# Varying a nanobody against a bacterial Hsp20 protein

The target is a bacterial protein of the Hsp20/alpha crystallin family of small heat shock proteins. The binding site comprises two strands, Ile67 to Glu72 and Thr119 to Leu122, with neighbouring loop residues Arg64, Glu65 and Asp114 to Ile118.

Target sequence: MDNPTNLFNDIKRTQKEMEHLFQHVFGHAHPLLRVPQGRWRPNVDVFECGENIVVLVELAGVEREDISVTFEDGKLHIGGIRKDIVPYKGRKYCQMEISYNEFERVVYLPNDVDVERITAKLNNGFVIIEAPKRNPEKPDGCQIKIR

Starting nanobody: EVQLVESGGGLVQPGGSLRLSCAASGRTSSIYAMAWFRQAPGQEREFVAGIIGDVNLKLYADSVRGRFTNSRDNSKNTLYLQMNSLRAEDTAVYYCAASTDEDLRGKFRAGSYDYWGQGTLVTVSS

In silico complex, binder last:
Amino acid sequence: MDNPTNLFNDIKRTQKEMEHLFQHVFGHAHPLLRVPQGRWRPNVDVFECGENIVVLVELAGVEREDISVTFEDGKLHIGGIRKDIVPYKGRKYCQMEISYNEFERVVYLPNDVDVERITAKLNNGFVIIEAPKRNPEKPDGCQIKIR
Amino acid sequence: EVQLVESGGGLVQPGGSLRLSCAASGRTSSIYAMAWFRQAPGQEREFVAGIIGDVNLKLYADSVRGRFTNSRDNSKNTLYLQMNSLRAEDTAVYYCAASTDEDLRGKFRAGSYDYWGQGTLVTVSS
Repeated sequence: MDNPTNLFNDIKRTQKEMEHLFQHVFGHAHPLLRVPQGRWRPNVDVFECGENIVVLVELAGVEREDISVTFEDGKLHIGGIRKDIVPYKGRKYCQMEISYNEFERVVYLPNDVDVERITAKLNNGFVIIEAPKRNPEKPDGCQIKIR
Repeated sequence: EVQLVESGGGLVQPGGSLRLSCAASGRTSSIYAMAWFRQAPGQEREFVAGIIGDVNLKLYADSVRGRFTNSRDNSKNTLYLQMNSLRAEDTAVYYCAASTDEDLRGKFRAGSYDYWGQGTLVTVSS
């Protein structure tokens, strides 16, 4: 229909315009909505259970040594790389949706936490971070119903 | 059965940078956590930065947040501490420490770490 080069440029311009609109509505890049170019964003749940804040990160196929979790100033930075280690060469794809290479996610915690007692583990493709609250008396900040 | 050797200490002016290294040898596959501690004259050892657990949880003391960066190479044999914007109060002997205890709970406490290097002196002249 139209020149493919013009359509491609129109799509890229629209993406840039949407990003600009997003930054205008929400201020500077919101940490949970910021998507660095070329890095995929793992899915994340954040919930409170009792005196703990729990962060659950979906990272199937990522090796533990390729994950970096940093806690600083009330936020978690989860980054790393998902390598394509499946041993099939010469693939002919019929469908391709799995993201590989660098990933990054920043998660703000709803409460102050006891940093000494934060734990993080990898279990069956999930990174599970548990952060006990430092002051547990106000649990209604980011309390979300389980679905 | 784990040996740790620090290097990279020295004299630096305020605002300067240094990078410390800690080479681990022996049964390094049993290491659960590695951390940097520092000790100024007449003071107790204090936690600086650590990499804990099988997903490399990075933690920093409030006093160094934003200035120091802890990292580990792919082999987990060498721990690095990049120290930027150094101040006189950063003057100390810096120690590398390691623990093989997978139930490590006192991550900021020196007593929770079983293996120690001999330390490397960092002096920030005012």

All structures and binding outcomes here are computed predictions, not measurements. Numbering is sequential along each chain. Changed residues belong to the nanobody, and their contact partners to the target. Positions 54 to 59 lie in its CDR2 loop and 99 to 111 in CDR3. Each variant is compared with the parent sequence, the best design so far.

## Gln54, Gly55 and Asn107

This variant has glutamine in place of Asp54, glycine in place of Val55 and asparagine in place of Lys107. In the parent, Asp54 touches Arg64, Val55 nestles among Ile67, Ala120, Lys121 and Leu122, and Lys107 hydrogen-bonds to the backbone of Glu116 and Ile118.

As a result, predicted affinity decreases sharply, and the parent stays. No reliable pose emerges, perhaps because glycine leaves valine's largely nonpolar niche empty.

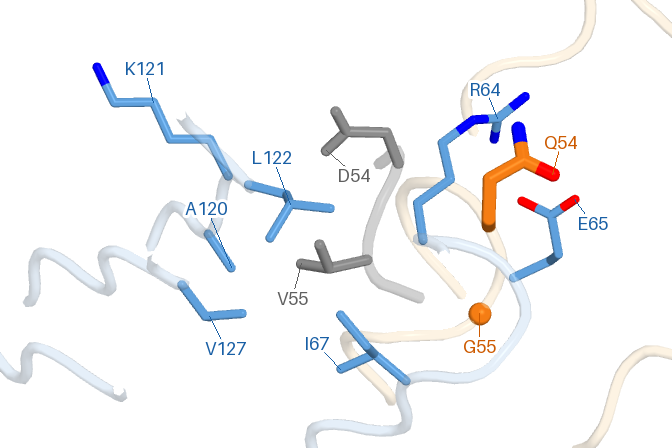
Gly55 and Gln54 on the parent's pose near target Arg64, Ile67 and Leu122, with old side chains gray, new ones orange and target residues blue. Here and below, any dashes link polar atoms that lie close in one sampled model; some don't hold up in repeat predictions, and the text doesn't count them.

## Tyr57, Pro104 and Arg107

Tyrosine goes in place of Leu57, which rests on Val69 and Ile118, proline in place of Leu104, which has no steady partner, and arginine in place of Lys107, which bonds to the target backbone.

The computed result is tighter binding, and this becomes the parent sequence. Tyr57 keeps leucine's contacts and hydrogen-bonds to the Val115 backbone, Pro104 meets Arg117 and Thr119, and the Arg107 backbone bonds to Glu116. Together these apparently outweigh losses that include the salt bridge from nanobody Arg109 to Glu116.

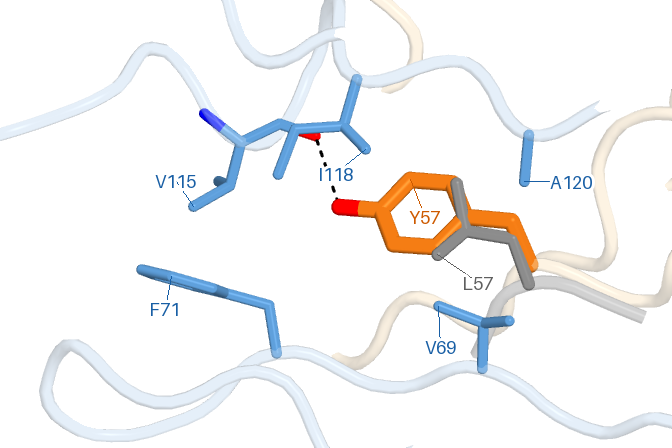
Tyrosine in place of Leu57, beside target Val69, Val115 and Ile118.

## His58 and Glu111

Next come histidine in place of Lys58 and glutamate in place of Gly111. Lys58 pairs backbones with Val69 and touches Thr70, while Gly111 has no steady contact.

Predicted affinity rises above the parent's, and both changes are carried forward. His58 keeps the pairing and also packs against and hydrogen-bonds to Ser68. Glu111 finds no partner, making histidine the likelier contributor, though it is not tested alone.

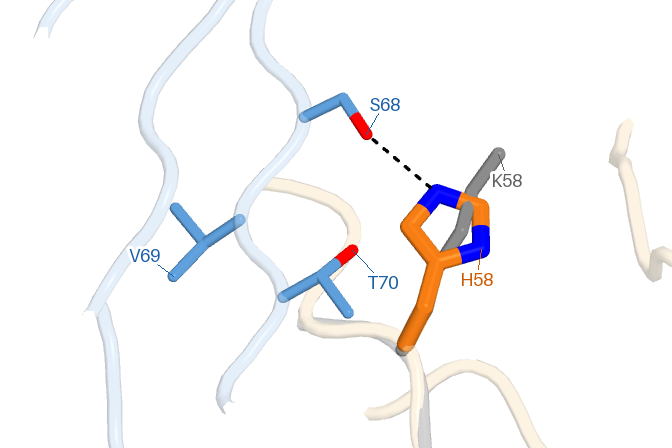
Histidine in place of Lys58, beside target Ser68, Val69 and Thr70.

## Leu57, Val107 and Lys108

This variant puts leucine in place of Tyr57, valine in place of Arg107 and lysine in place of Phe108. Tyr57 bonds to Val115, and the other two hold Glu116.

With these installed, the nanobody is predicted to be a far inferior binder. No dependable pose is found, possibly because both grips on this target loop are disturbed at once.

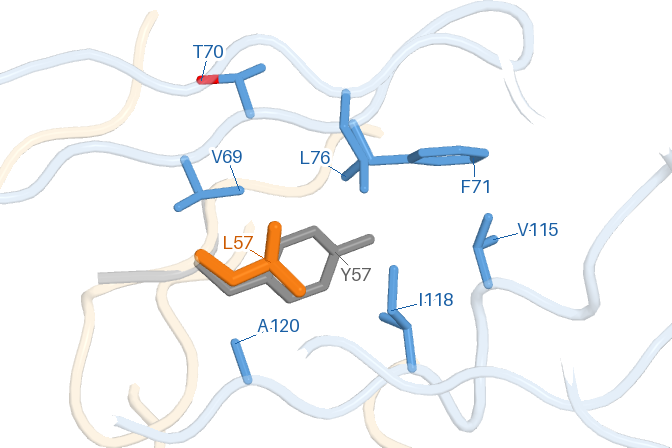
Leucine in place of Tyr57, near target Val69, Val115 and Ile118.

## Trp54 and Leu55

Tryptophan stands in place of Asp54, now salt-bridged to Arg64, and leucine in place of Val55, which sits against Ile67 and Leu122.

The modelled outcome for engagement is a large loss, with no convincing pose. Tryptophan cannot form the salt bridge, and leucine may be too long for valine's niche.

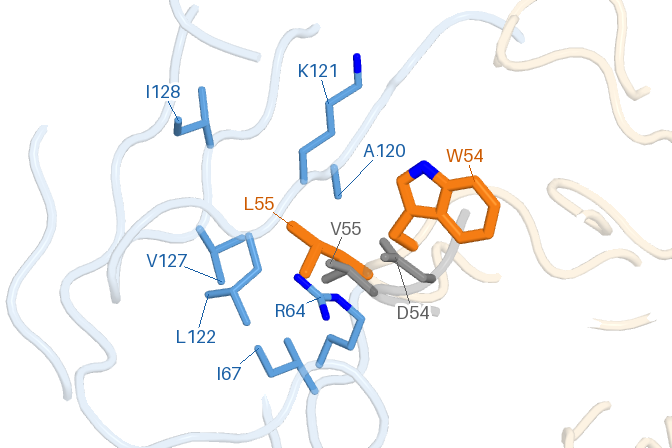
Trp54 and Leu55 on the parent's pose near target Arg64, Ile67 and Leu122.

## Tyr54, Asp56 and Ile108

Here tyrosine goes in place of Asp54, aspartate in place of Asn56 and isoleucine in place of Phe108. Asp54 pairs with Arg64, Asn56 bonds to the backbone of Glu65, Ile67 and Val69, and Phe108 contacts Glu116.

The variant is expected to bind much more weakly than the parent. Its placement is uncertain, and the missing charge opposite Arg64 is one plausible cause.

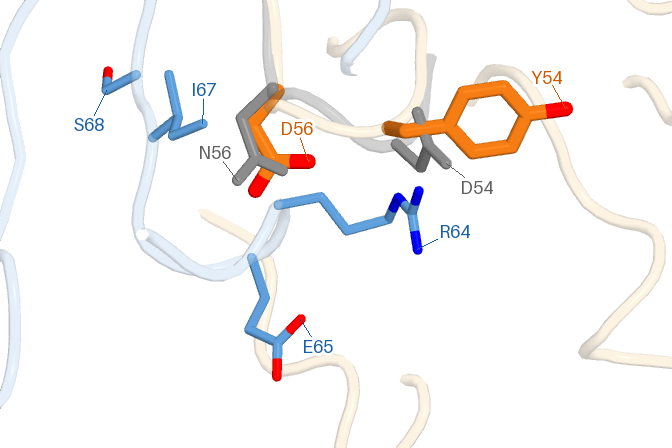
Tyr54 and Asp56 on the parent's pose near target Arg64, Glu65 and Ile67.

## Leu55, Ile58, Trp105 and Lys107

The changes are leucine in place of Val55, isoleucine in place of His58, tryptophan in place of Arg105 and lysine in place of Arg107. The old residues respectively sit against Leu122, bond to Ser68, graze Arg117 and hold Glu116.

Predicted affinity falls steeply, and no pose can be trusted. Leucine may crowd its niche, and isoleucine's side chain cannot hydrogen-bond to Ser68.

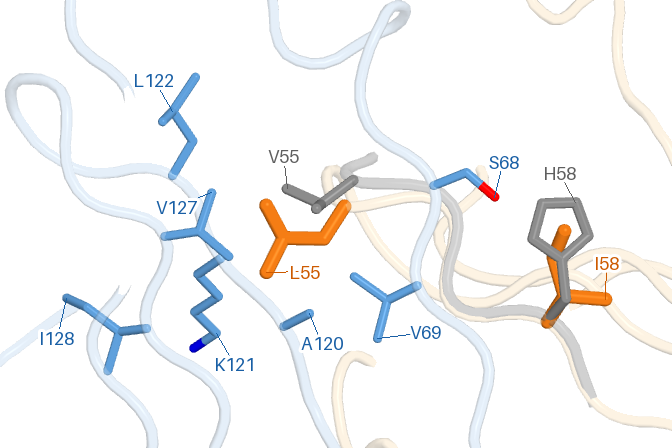
Leu55 and Ile58 on the parent's pose near target Ser68, Ala120 and Leu122.

## Leu57, Lys58, Leu104 and Ala108

Three starting residues return: leucine in place of Tyr57, lysine in place of His58 and leucine in place of Pro104. Alanine also goes in place of Phe108. The outgoing residues contact Val115, Ser68, Arg117 and Glu116, respectively.

The calculation gives much weaker binding and no settled pose. Giving up contacts in both nanobody loops may leave too little to hold it.

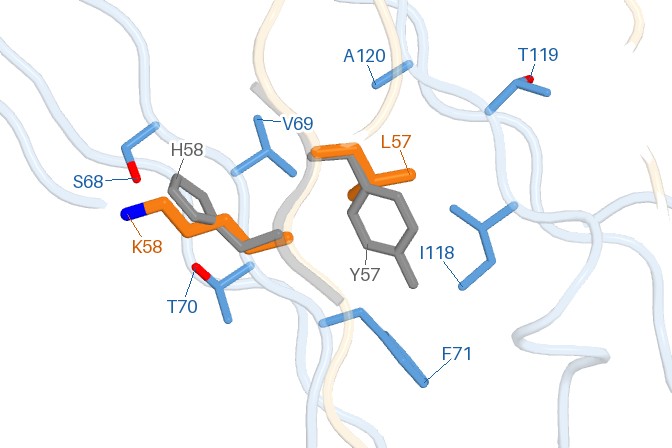
Leu57 and Lys58 near target Ser68, Val69 and Ile118.

## Leu57, Lys107 and Leu108

This variant has leucine in place of Tyr57, which bonds to Val115, with lysine in place of Arg107 and leucine in place of Phe108, which both bond to Glu116.

Its predicted affinity sinks below the parent's. The leucines still pack on the target, but Lys107 has no steady partner, and the hydrogen bonds from all three positions disappear. New contacts elsewhere seem not to compensate.

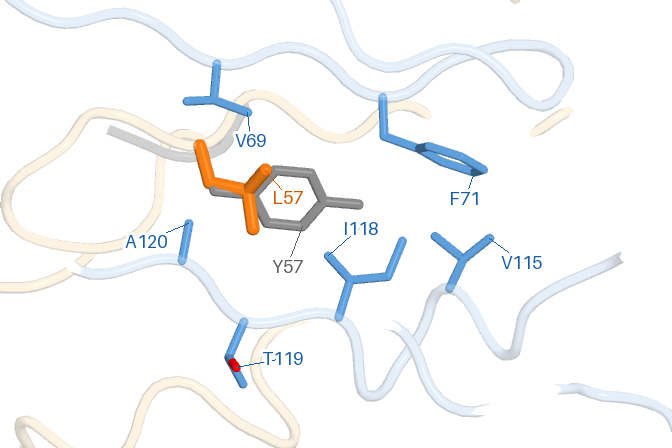
Leucine in place of Tyr57, among target Val69, Val115 and Ile118.

## Ile57, Val104 and Gly105

Isoleucine goes in place of Tyr57, valine in place of Pro104 and glycine in place of Arg105. Tyr57 reaches Val115, Pro104 lies on Arg117 and Thr119, and Arg105 brushes Arg117.

With these changes, the model predicts an inferior binder. Ile57 touches Val69 and Ile118 through Ala120 but cannot bond to Val115, while Val104 and Gly105 only skim Arg117. Broader packing at 57 apparently does not offset these losses.

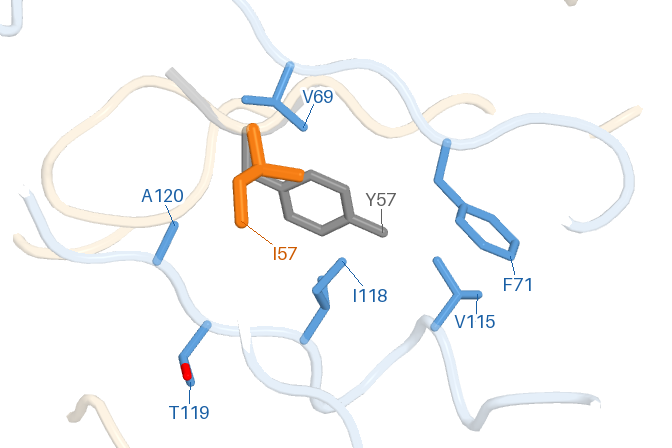
Isoleucine in place of Tyr57, beside target Val69, Ile118 and Ala120.

## Ile54, His59, Lys105 and Tyr108

Here we have isoleucine in place of Asp54, histidine in place of Leu59, lysine in place of Arg105 and tyrosine in place of Phe108. The old residues meet Arg64, Val115, Arg117 (faintly) and Glu116, respectively.

The computed effect on engagement is a heavy loss, without a credible pose. Removing the salt bridge is again a suspect, as is placing a polar ring against nonpolar Val115.

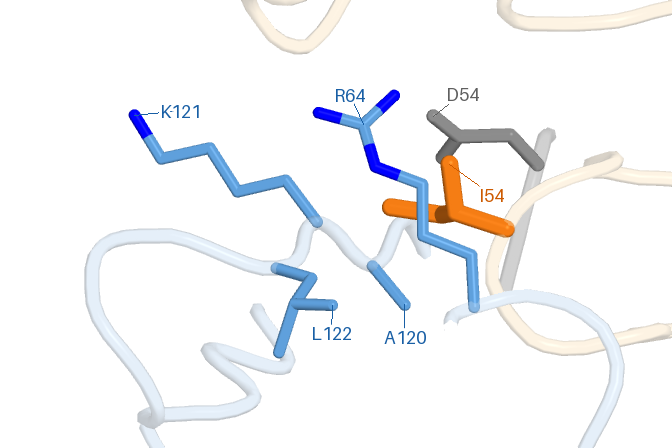
Isoleucine in place of Asp54, near target Arg64, Lys121 and Leu122.

## Met54, Asn55, Pro105 and Tyr107

Methionine goes in place of Asp54, asparagine in place of Val55, proline in place of Arg105 and tyrosine in place of Arg107. The first two originals contact Arg64 and the niche by Leu122, while the others graze Arg117 and bond to Glu116.

Binding is expected to be far weaker than the parent's, and no clear pose forms. A nonpolar residue facing arginine and a polar one in a greasy niche both look mismatched.

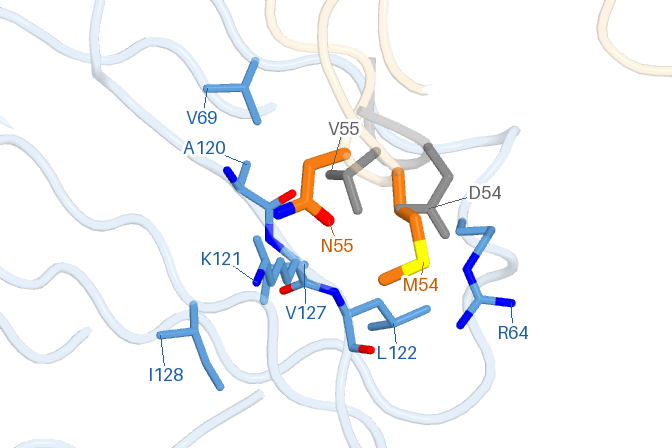
Met54 and Asn55 on the parent's pose near target Arg64, Ala120 and Leu122.

## Leu57, Lys58, Leu104 and Met108

This variant combines leucine in place of Tyr57, lysine in place of His58, leucine in place of Pro104 and methionine in place of Phe108. The parent's residues engage Val115, Ser68, Arg117 and Glu116, respectively.

As a result, modelled affinity drops greatly. Lys58 pairs with Val69 and Phe71, and Met108 packs on Val115 and Glu116. However, Leu104 loses contact, the hydrogen bonds to Val115 and Ser68 vanish, and nanobody Asn56 releases Ile67 and Val69. The accumulated losses probably explain the drop.

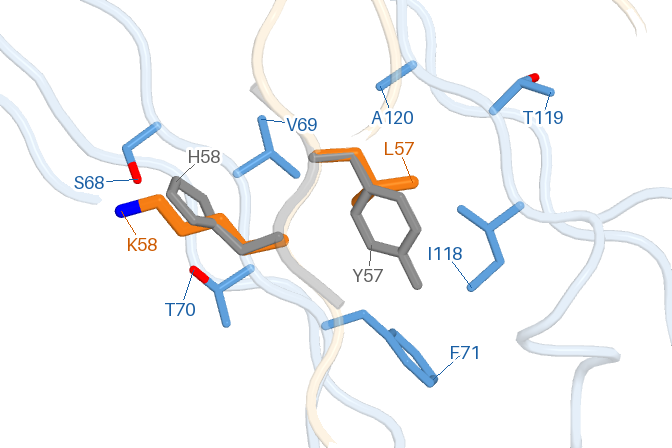
Lys58 and Leu57 beside target Val69, Thr70 and Phe71.

## Leu57 and Ile104

Leucine stands in place of Tyr57, the partner of Val115, and isoleucine in place of Pro104, which rests on Arg117 and Thr119.

The prediction is weaker binding. Leu57 packs on Val69, Ile118 and Thr119 but makes no bond to Val115, and Ile104 has no steady contact. This suggests that tyrosine, proline or both help secure the target loop.

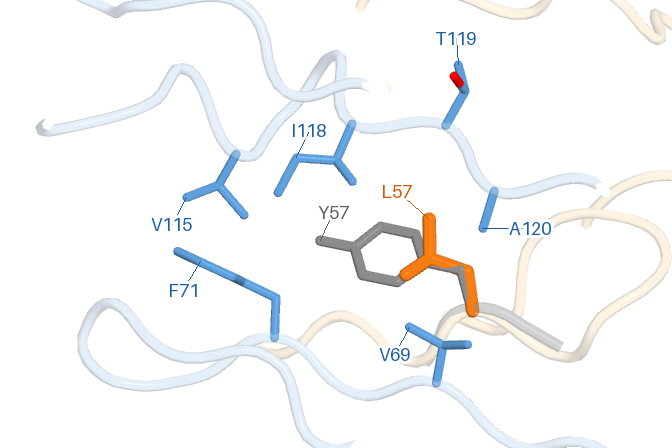
Leucine in place of Tyr57, beside target Val69, Ile118 and Thr119.

## Asp56, Ser103, Lys106 and Met108

The changes are aspartate in place of Asn56, serine in place of Asp103, lysine in place of Gly106 and methionine in place of Phe108. Asn56 bonds to Glu65, Ile67 and Val69, Asp103 has no steady partner, Gly106 brushes Glu116, and Phe108 holds it.

Predicted affinity climbs above the parent's, and all four changes are carried forward. Lys106 forms a salt bridge with Asp114 and packs on Glu116 and Arg117. Asp56 keeps only the Val69 pairing, Ser103 has no partner, and Met108 preserves phenylalanine's contacts. Nanobody Asp54 and Val55 gain hydrogen bonds to the backbone of Leu122 and Ala120, respectively. Lysine's fit to the acidic loop is a plausible cause, though no change is isolated.

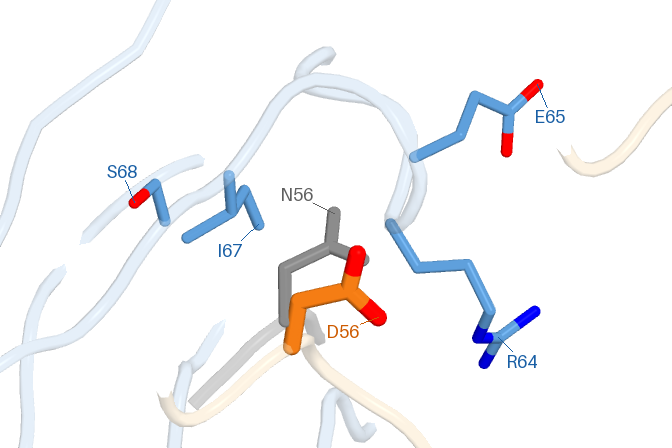
Aspartate in place of Asn56, near target Arg64, Glu65 and Ile67.

## Gly99 and Asp102

Glycine goes in place of Ser99 and aspartate in place of Glu102. Neither original steadily touches the target.

With these installed, the nanobody is predicted to be a roughly equivalent binder, and the parent stays. The new residues also lack contacts, which probably explains the small effect.

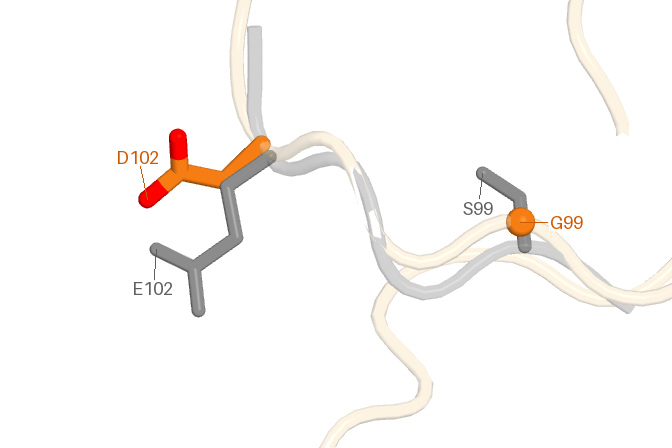
Asp102 and Gly99, with no target residue close enough to draw.

## Asn56, Leu57 and Lys107

This variant has asparagine in place of Asp56, leucine in place of Tyr57 and lysine in place of Arg107. Asp56 and Arg107 pair backbones with Val69 and Glu116, respectively. Tyr57 covers Val69 to Phe71 and Ile118 and bonds to Val115.

The predicted outcome for engagement is a large loss. Asn56 regains its bond to Ile67, but Leu57 makes none to Val115, Lys107 only grazes Glu116, and nanobody Lys106 loses its salt bridge. A loosened hold on the acidic loop seems likely.

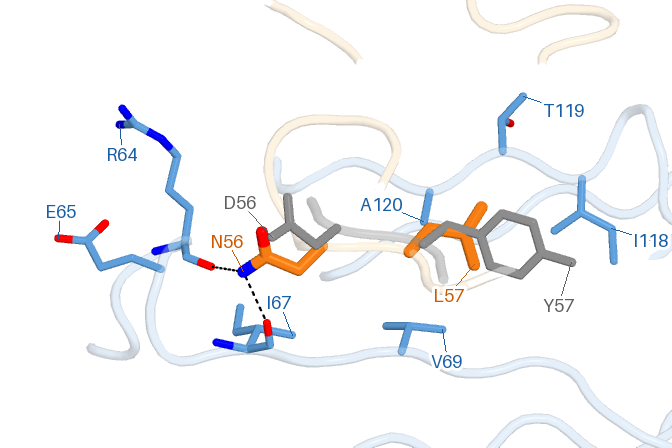
Leu57 and Asn56 near target Ile67, Val69 and Ile118.

## What the target wants from a binder

The best design is the variant that introduces Asp56, Ser103, Lys106 and Met108, retaining Tyr57, His58, Pro104, Arg107 and Glu111. Its predicted binding is far better than the starting nanobody's, with moderate confidence in the interface.

Final sequence: EVQLVESGGGLVQPGGSLRLSCAASGRTSSIYAMAWFRQAPGQEREFVAGIIGDVDYHLYADSVRGRFTNSRDNSKNTLYLQMNSLRAEDTAVYYCAASTDESPRKRMRAESYDYWGQGTLVTVSS

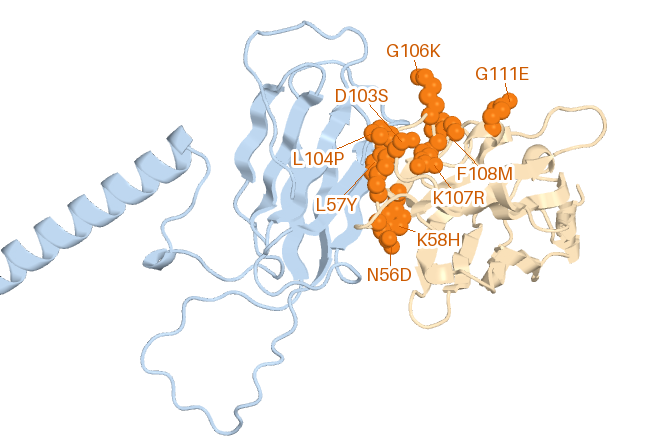
The final complex, with the target pale blue, the nanobody pale orange and side chains differing from the start as orange spheres.

In CDR2, the predictions favor an acidic residue at 54 facing target Arg64 and a compact nonpolar valine at 55 against Ile67 and Leu122. Positions 56 and 58 pair backbones with target Val69, with histidine at 58 also reaching Ser68. Tyrosine suits 57, combining nonpolar packing with a hydrogen bond to the target's Val115 backbone.

In CDR3, they favor proline at 104 against target Arg117, a positive charge at 106 for Asp114, and arginine at 107 with methionine or phenylalanine at 108 along Glu116. Positions 99 and 102 appear tolerant of modest changes.

The predictions argue against replacing Asp54 or Val55, or trading Tyr57 for an aliphatic residue, since every such variant fares worse. Because changes always come in groups, these preferences remain inferences.